Shaping a minibinder against CheY

Our target is CheY from Azospirillaceae, a response regulator of the kind bacteria use in chemotaxis. The site is a helical stretch running from about Lys106 to Arg133, together with a neighbouring strand, Ser96 to Val100, and a helix carrying Met87 and Val91. Every structure and outcome here comes from a model's prediction, and none from an experiment.

Here is the target sequence: MRVLLVDDDPDRAAVVRNSLRQMGAEIAAQIGLDADLRAAIARTTPDLIVVDLDCPYRDYLEDLMQINRENPRPIAMFVGEEDRALMAQGVQAGVSVYAVDGLSPKLVRSIMETVLGHFHRFRQLNEELEKSRTALSDRKQVDRAKGLLMTHRGLSEEEAYRYLRKLAMDQNKRLAEIAETVIAMADLLKR

And here is the starting binder, 65 residues long: MSTEEQLRLLQYFGERFNEFMLKLSSINEEAAEDFLEEYNKLISSGNIDREKVEELFERIEKALQ

This is the structural model for those sequences.
Amino acid sequence: MRVLLVDDDPDRAAVVRNSLRQMGAEIAAQIGLDADLRAAIARTTPDLIVVDLDCPYRDYLEDLMQINRENPRPIAMFVGEEDRALMAQGVQAGVSVYAVDGLSPKLVRSIMETVLGHFHRFRQLNEELEKSRTALSDRKQVDRAKGLLMTHRGLSEEEAYRYLRKLAMDQNKRLAEIAETVIAMADLLKR
Amino acid sequence: MSTEEQLRLLQYFGERFNEFMLKLSSINEEAAEDFLEEYNKLISSGNIDREKVEELFERIEKALQ
């Protein structure tokens, strides 16, 4: 597991670093507030972003939220107890916010594992949904292409399917890609 | 339960769970660790059991009182 750590005081960050290392995480980079966050994310491709800031700027949180909306990654934010208003701001960005002074390294680890687990489950379900939608779309395209070949070329369903498969093999393309071409050509000819 | 329904449940429970996260420092650490572990188990695989997650949140809310 690769972690991007954002902190403004390396000595204060030691508790978080030790907890991350005890759970087997690799700290891919540790950056301060003056670093380009977007560039650091692109360079390190982290699985988890940990923000350990004593007094974060509102503008910094807004930039983090913007970046997270564009390419969502789990974020854990640890702030001091007196920064409760900032804690409320972080919740809506999908940031898990938490006060460091009251908790042990073990609980910090449990929080990070849960944030990561929740985000992995979210990505898993989204990927399953996208695969299901793509598979349905592909099936509909192949069925439509078969119907066009049966109607306009006088092929049986079996013959139409074999024709599409042969074109796909000959052109080293997916069956759905060939079906799209057949549909597009049929639509063009009807004009 | 459909994948789309599971995704909606995960998002709904995620929002409620984030509210709990803001209050973690107000409860016993061992209890907090147990709640976190139980939540993670309930959402990690299979169909999300709405009733079990609701029961967990009721226990969390009681612990926060």
């Amino acid at each position: 597991m690769r972690v991007l750590l954002v902190d403004d005081d390396p000595d204060r960050a030691a508790v978080v670093r030790n907890s991350l290392r005890q759970m087997g995480a690799e700290i891919a980079a540790q950056i301060g507030l003056d670093a380009d966050l977007r560039a650091a994310i692109a360079r390190t491709t982290p699985d988890l972003i940990v923000v350990d800031l004593d007094c974060p700027y509102r503008d910094y949180l807004e930039d983090l939220m913007q970046i997270n909306r564009e390419n969502p990654r789990p974020i854990a934010m640890f702030v001091g107890e007196e920064d409760r208003a900032l804690m409320a701001q972080g919740v809506q960005a999908g940031v898990s916010v938490y006060a460091v002074d009251g908790l042990s390294p073990k609980l910090v680890r449990s929080i990070m594992e849960t944030v990561l687990g929740h985000f992995h489950r979210f990505r898993q379900l989204n990927e399953e949904l996208e695969k299901s939608r793509t598979a349905l779309s592909d099936r509909k395209q192949v069925d439509r292409a078969k119907g066009l070949l049966m109607t306009h070329r006088g092929l049986s369903e079996e013959e139409a399917y074999r024709y599409l498969r042969k074109l796909a093999m000959d052109q080293n393309k997916r069956l759905a890609e060939i079906a799209e071409t057949v549909i597009a050509m049929a639509d063009l000819l009807k004009r | 339960m459909s994948t789309e329904e599971q995704l909606r449940l995960l998002q709904y429970f995620g929002e409620r769970f984030n509210e709990f996260m803001l209050k973690l420092s107000s409860i016993n650490e061992e209890a907090a660790e147990d709640f976190l572990e139980e939540y993670n188990k309930l959402i990690s695989s299979g169909n999300i059991d709405r009733e079990k997650v609701e029961e967990l949140f009721e226990r969390i809310e009681k612990a926060l009182q």

The binder meets the site with two helices. From the first, Leu7 and Leu10 lie against the target's Phe122 and Leu125. From the second, Leu36 rests on the target's Ser110, Ile111 and Thr114, while Glu29 and Glu33 reach its Ser104 and Lys106. We compare each variant with the baseline, the best design so far. Mutations are always in the binder.

We begin with glutamate 29 to alanine and glutamate 33 to tryptophan, a variant predicted to lower affinity. Glu29 hydrogen bonds to the target's Ser104 and touches Leu107; alanine holds neither. Tryptophan finds a hydrogen bond to the target's Ser110 but gives up the salt bridge with Lys106. Either loss could matter, and the baseline stays.

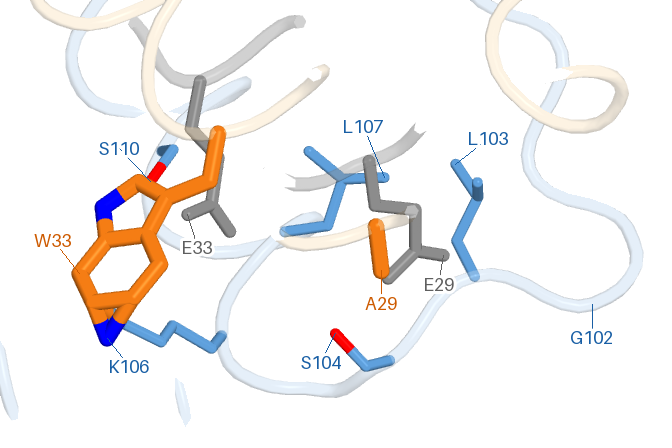
Glutamate 29 to alanine and glutamate 33 to tryptophan near the target's Ser104, Lys106, Leu107 and Ser110, with old side chains gray, new ones orange and target residues blue. Throughout, dashed lines are the polar contacts of just the one model drawn; the description keeps to bonds found in a majority of the models.

If we try asparagine 18 to leucine with glutamate 29 to tyrosine, the prediction falls far behind the baseline. Asn18 only grazes the target's Val91 and Ser96, whereas Glu29 bonds to Ser104. The variant has no reliable pose, so we cannot see which change disrupts it.

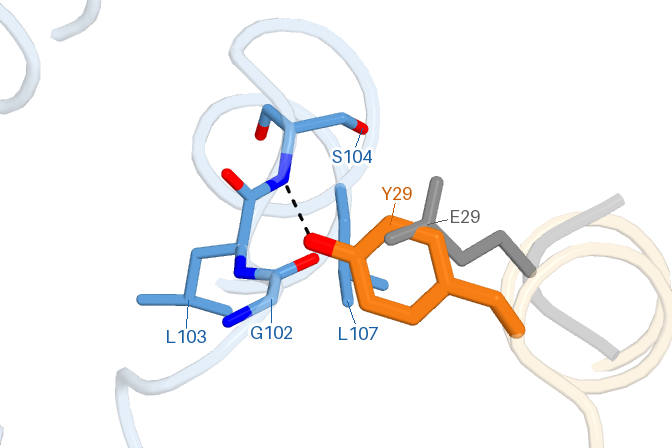
Glutamate 29 to tyrosine, by the target's Ser104 and Leu107.

With leucine 22 to alanine and serine 44 to alanine, the binder is predicted to hold about as tightly as the baseline. Position 22 loses its contact with the target's Met87, and position 44 stays at the fringe, near Arg121. That leucine seems dispensable, but a tie does not replace the baseline.

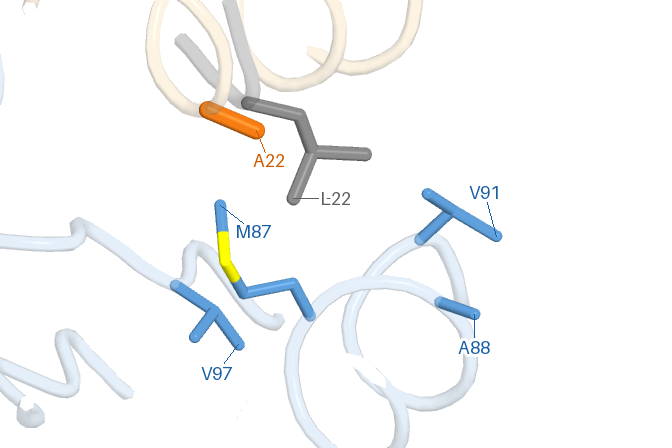
Leucine 22 to alanine, by the target's Met87 and Val91.

Under phenylalanine 17 to alanine and serine 45 to tyrosine, predicted binding is preserved. The old residues just brush the target's Thr114 and Arg121, respectively, and the new ones make no lasting contact. There was apparently little to lose.

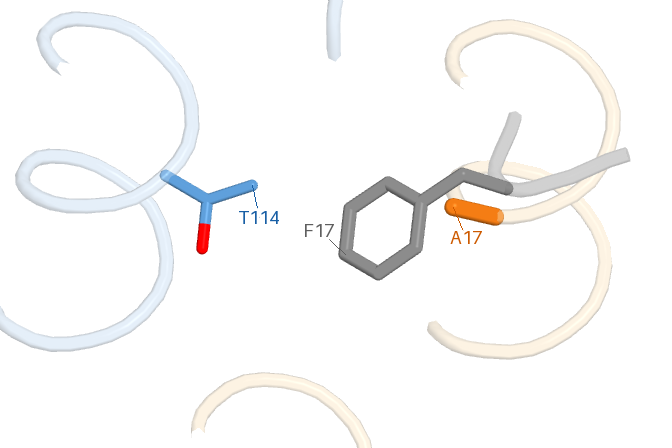
Phenylalanine 17 to alanine, by the target's Thr114.

Threonine 3 to isoleucine with leucine 22 to valine is computed to leave affinity about the same. Isoleucine keeps the target's Leu125 and Leu129 and adds Glu128, while valine still reaches Met87. A greasier residue at the binder's tip brings no evident benefit in this pairing.

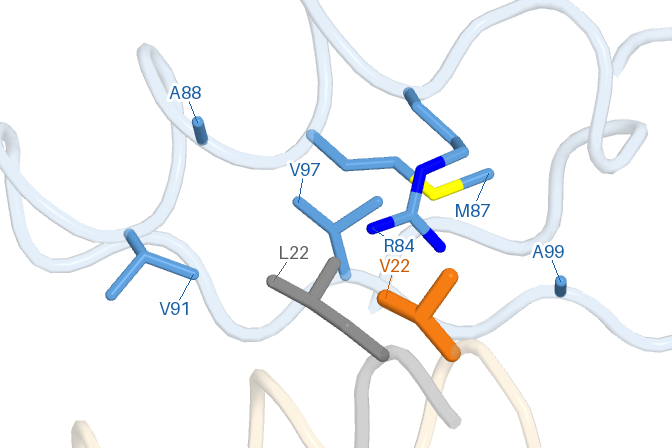
Leucine 22 to valine, by the target's Met87, Val91 and Ala99.

Take leucine 10 to phenylalanine with glutamate 29 to leucine, and the modelled result trails the baseline badly, with no dependable pose. Leu10 normally nestles among the target's His118, Arg121, Phe122 and Leu125, where a rigid ring may not fit. Leucine at 29, meanwhile, lacks the carboxylate that bonds to the target's Ser104. Both explanations are plausible.

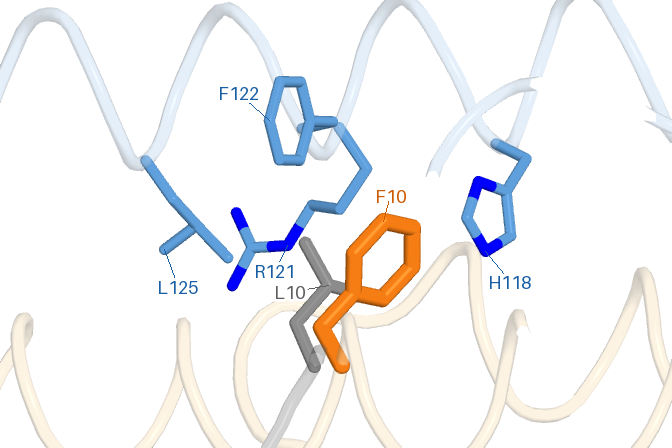
Leucine 10 to phenylalanine, among the target's His118, Arg121, Phe122 and Leu125.

The variant with glutamate 33 to isoleucine and serine 44 to alanine is expected to bind about as well as the baseline. Isoleucine forfeits the salt bridge to the target's Lys106 but lies against that lysine, Leu107 and Ser110, and Ala44 remains peripheral. The binder's Glu4 also loses its bridge to the target's Arg133. Lysine has a long hydrocarbon stem, so nonpolar contact may be standing in for charge pairing.

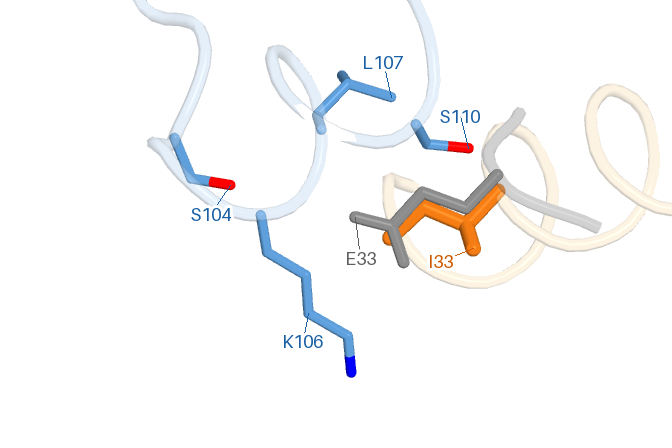
Glutamate 33 to isoleucine, by the target's Lys106, Leu107 and Ser110.

With glutamate 4 to aspartate and leucine 36 to threonine, predicted binding is impaired. The shorter aspartate no longer pairs with the target's Arg133. Threonine keeps Ser110 but loses Ile111 and Thr114, and the binder's Met21 comes away from Ile111 too. Both mutations shorten a side chain, and lost reach is a likely cost.

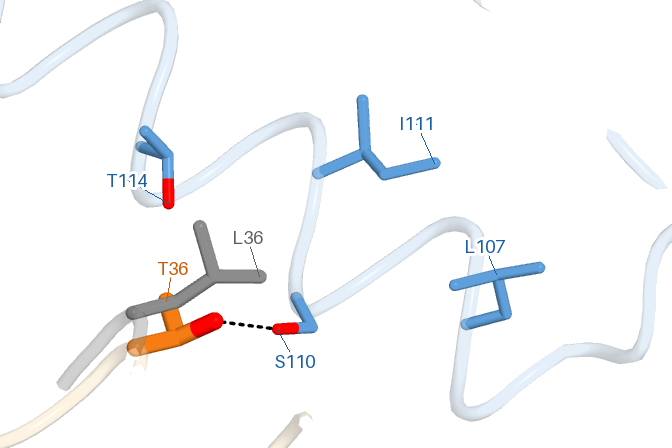
Leucine 36 to threonine, by the target's Ser110, Ile111 and Thr114.

Glutamate 33 to aspartate with serine 45 to tryptophan is predicted to lower affinity sharply, and no trustworthy pose emerges. Aspartate keeps the charge but offers less chain to lay against the target's Lys106 and Leu107. Tryptophan adds bulk to a loop that hardly met Arg121, although tyrosine was tolerated there. The cause remains open.

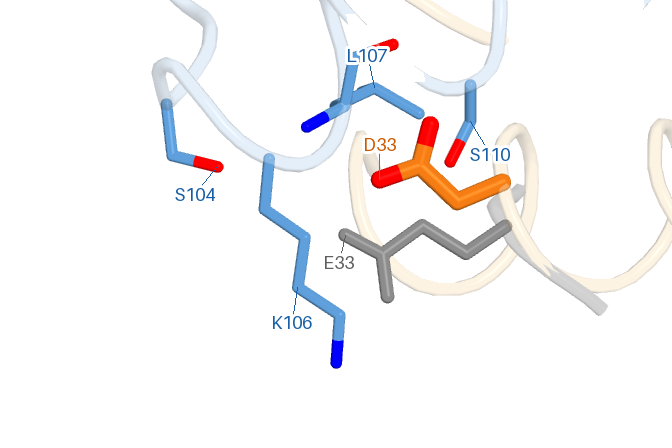
Glutamate 33 to aspartate, laid onto the earlier design's pose, by the target's Lys106 and Leu107.

If we make glutamine 11 to arginine and glycine 46 to arginine, the prediction comes out level with the baseline. Arg11 leans on the target's Phe122 as glutamine did. Position 46 keeps its hydrogen bond to the target's Arg121, which uses the binder's backbone and so need not depend on the side chain.

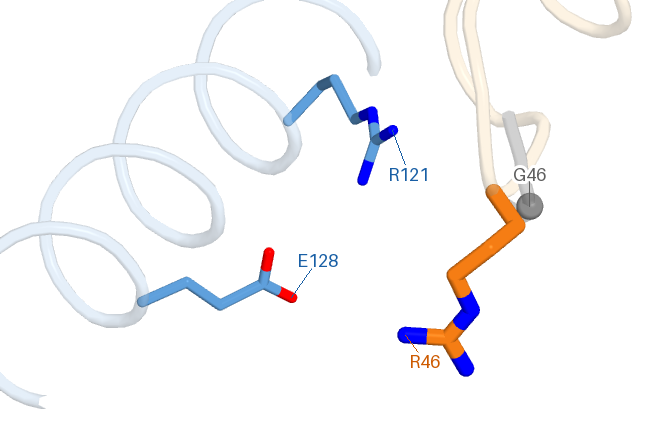
Glycine 46 to arginine, by the target's Arg121 and Glu128.

With asparagine 18 to isoleucine and leucine 36 to methionine, the binder is predicted to hold more tightly than the baseline. Where asparagine scarcely made contact, isoleucine settles against the target's Tyr98, Thr114 and Val115. Flexible methionine keeps leucine's partners, Ser110, Ile111 and Thr114. The binder's Asn40 gains a hydrogen bond to the target's Thr114, while its Gln6 and Leu10 lose theirs. Filling a largely nonpolar patch from position 18 is an attractive explanation, though the mutations are not separated. We carry both forward as the new baseline.

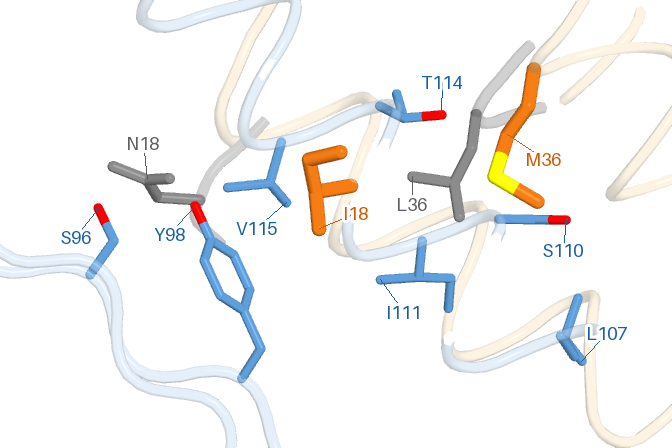
Asparagine 18 to isoleucine and leucine 36 to methionine, by the target's Tyr98, Ser110, Ile111, Thr114 and Val115.

Under glutamate 33 to isoleucine and glycine 46 to proline, predicted binding is weakened. Isoleucine again trades the salt bridge for contact with the target's Lys106, Leu107 and Ser110, and proline makes a backbone hydrogen bond to Arg121. Further off, the binder's Glu4 loses the target's Leu129 and Arg133, and its Ile18 loses Thr114. The local contacts alone do not explain the decline.

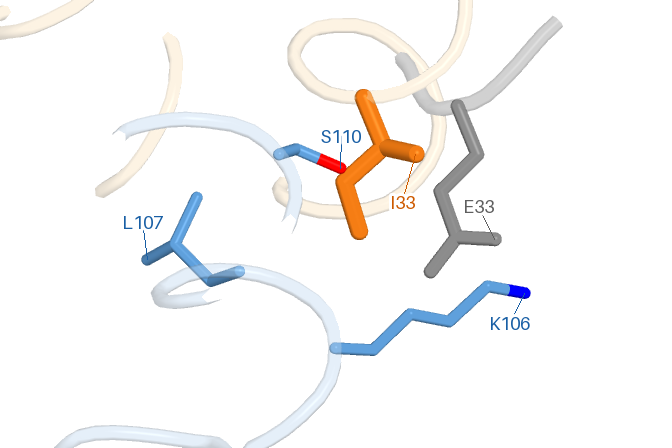
Glutamate 33 to isoleucine, by the target's Lys106, Leu107 and Ser110.

Leucine 10 to glutamine with isoleucine 18 to glutamine is computed to cut affinity severely. Gln10 hydrogen bonds to the backbone of the target's His118, but leucine's snug fit against His118, Arg121, Phe122 and Leu125 is gone. Gln18 bonds to the backbone of the target's Val97 and keeps Tyr98, while leaving Thr114 and Val115. Hydrogen bonds, which polar groups can also make with water, seem poor payment for that lost nonpolar contact.

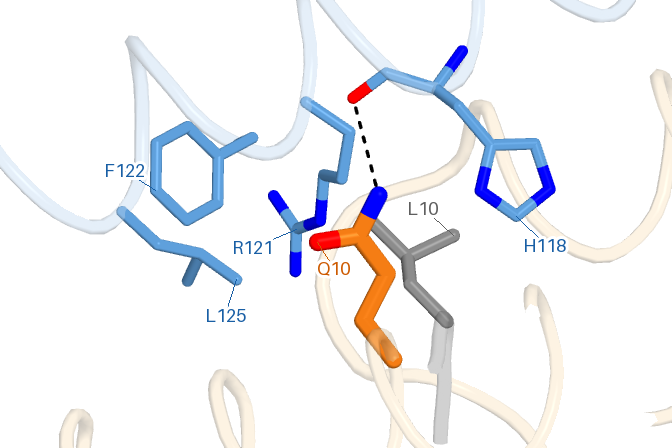
Leucine 10 to glutamine, among the target's His118, Arg121, Phe122 and Leu125.

Try glycine 14 to proline with glutamate 15 to serine, and the modelled binder falls behind the baseline. Proline touches the target's His118 more fully than glycine did, but it sits within the first helix, which it may strain. Serine loses glutamate's hydrogen bond to the target's Ser96 and only skims Tyr98. Either could account for the drop.

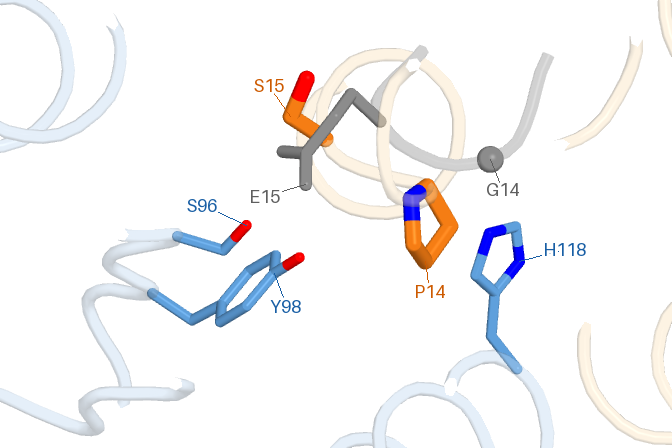
Glycine 14 to proline and glutamate 15 to serine, by the target's Ser96, Tyr98 and His118.

The variant with leucine 22 to serine and glutamate 33 to isoleucine is predicted to bind more tightly than the baseline. Leu22 had come to rest on the target's Ile111; serine instead sits by Met87 and Ala99 and hydrogen bonds to the Ala99 backbone. Ile33 again covers the target's Lys106, Leu107 and Ser110. The binder's Gln6 and Leu10 recover their hydrogen bonds, although its Ile18 slips off the target's Thr114 and Val115. Since Ile33 brought no gain in its earlier pairings, a small hydroxyl meeting the strand's backbone may be the difference, but we never see it alone. Both mutations enter the baseline.

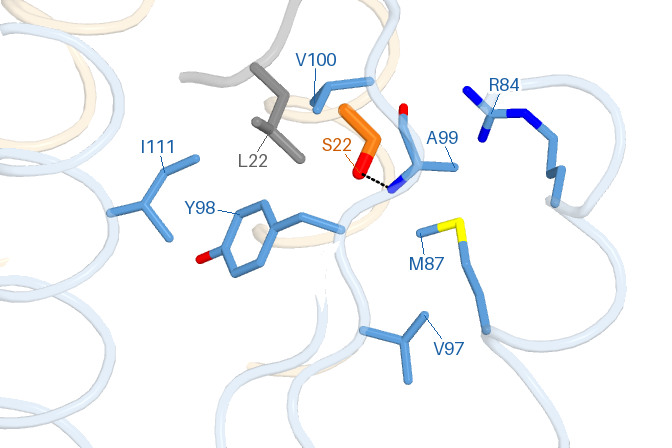
Leucine 22 to serine, by the target's Met87, Ala99 and Ile111.

With asparagine 40 to tyrosine and isoleucine 43 to tryptophan, predicted binding is badly impaired. Tyrosine gives up the hydrogen bond to the target's Thr114 and lies on Gly117 instead. Tryptophan loses isoleucine's contact with His118 and its backbone bond to Arg121. These rings are probably too large for this closely fitted part of the second helix.

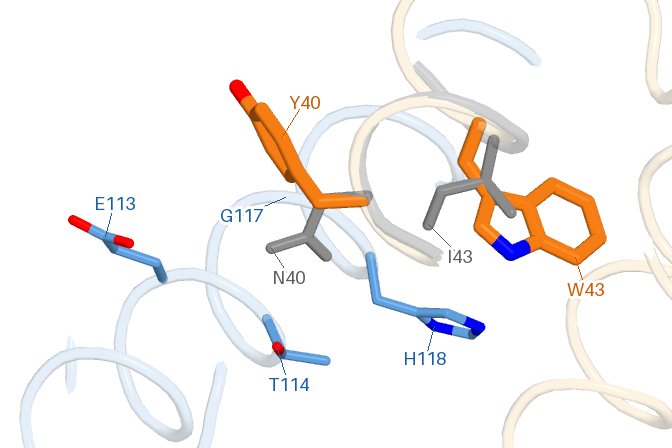
Asparagine 40 to tyrosine and isoleucine 43 to tryptophan, by the target's Thr114, Gly117 and His118.

Glycine 46 to proline with asparagine 47 to glutamine is expected to preserve affinity. Proline keeps the backbone bond to the target's Arg121, the binder's Ser45 adds another, and position 47 stays marginal. So proline is tolerated here, which cautions against blaming it alone for the earlier decline. The baseline stands.

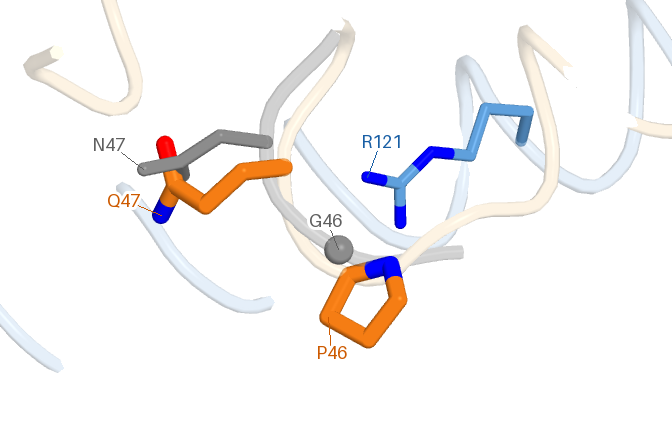
Glycine 46 to proline and asparagine 47 to glutamine, by the target's Arg121.

If we test threonine 3 to glutamine with methionine 36 to tyrosine, the prediction lands far behind the baseline. Glutamine exchanges the target's Leu125 for Glu128. Tyrosine keeps methionine's Ser110 and Ile111 and also reaches Tyr98, Leu107 and Thr114, while the binder's Ile33 loses the target's Ser110. The ring may be wedging the surfaces apart, though position 3 could contribute. Touching more of the target does not guarantee a better fit.

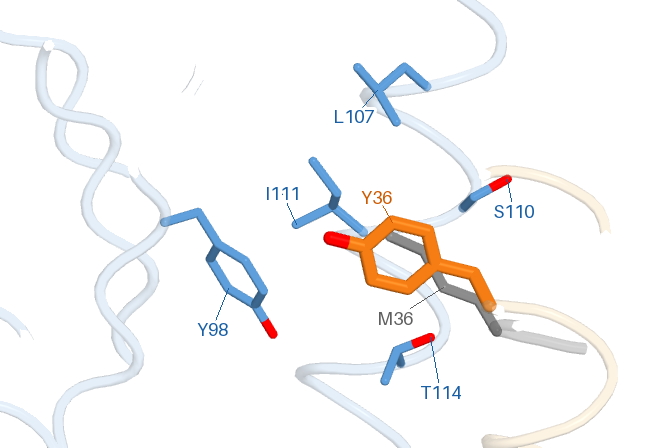
Methionine 36 to tyrosine, by the target's Tyr98, Leu107, Ser110, Ile111 and Thr114.

The best design overall therefore carries asparagine 18 to isoleucine, leucine 22 to serine, glutamate 33 to isoleucine and leucine 36 to methionine. It is predicted to bind far better than the start, with a confidently modelled interface.

Here is its sequence: MSTEEQLRLLQYFGERFIEFMSKLSSINEEAAIDFMEEYNKLISSGNIDREKVEELFERIEKALQ

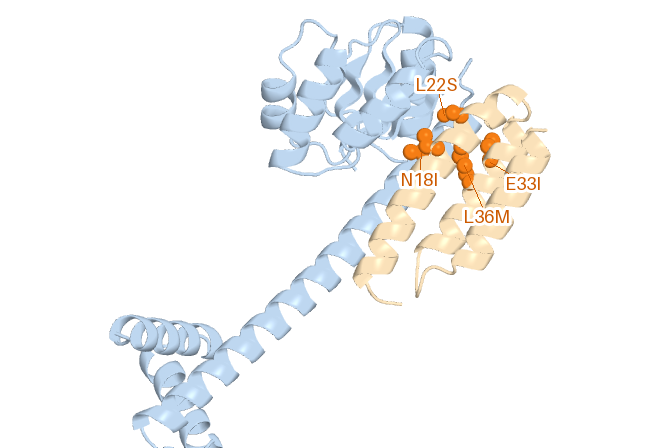
The whole final complex, with the target pale blue, the binder pale orange and the side chains that differ from the start as orange spheres.

So what does this target want? Remembering that every mutation came with a partner, the predictions favor aliphatic side chains of moderate size along the interface. That means the binder's Leu7 and Leu10 around the target's Phe122, Ile18 against Tyr98, Ile33 across Lys106 and Leu107, Met36 on Ser110 and Ile111, and Ile43 on His118.

Among these they favor well-placed polar groups: the binder's Ser22 at the backbone of the target's Ala99, Glu29 at Ser104, and Asn40 at Thr114. Every variant that replaces Glu29 fares worse, whereas the salt bridge from position 33 can be given up. Binder positions 11, 17, 44, 46 and 47 look more forgiving.

The predictions argue against aromatic rings at binder positions 10, 36, 40 and 43, glutamine at 10 and 18 together, shortening 4 and 36 together, and probably proline within the first helix. Throughout, they favor a side chain that fits its space over one that merely touches more.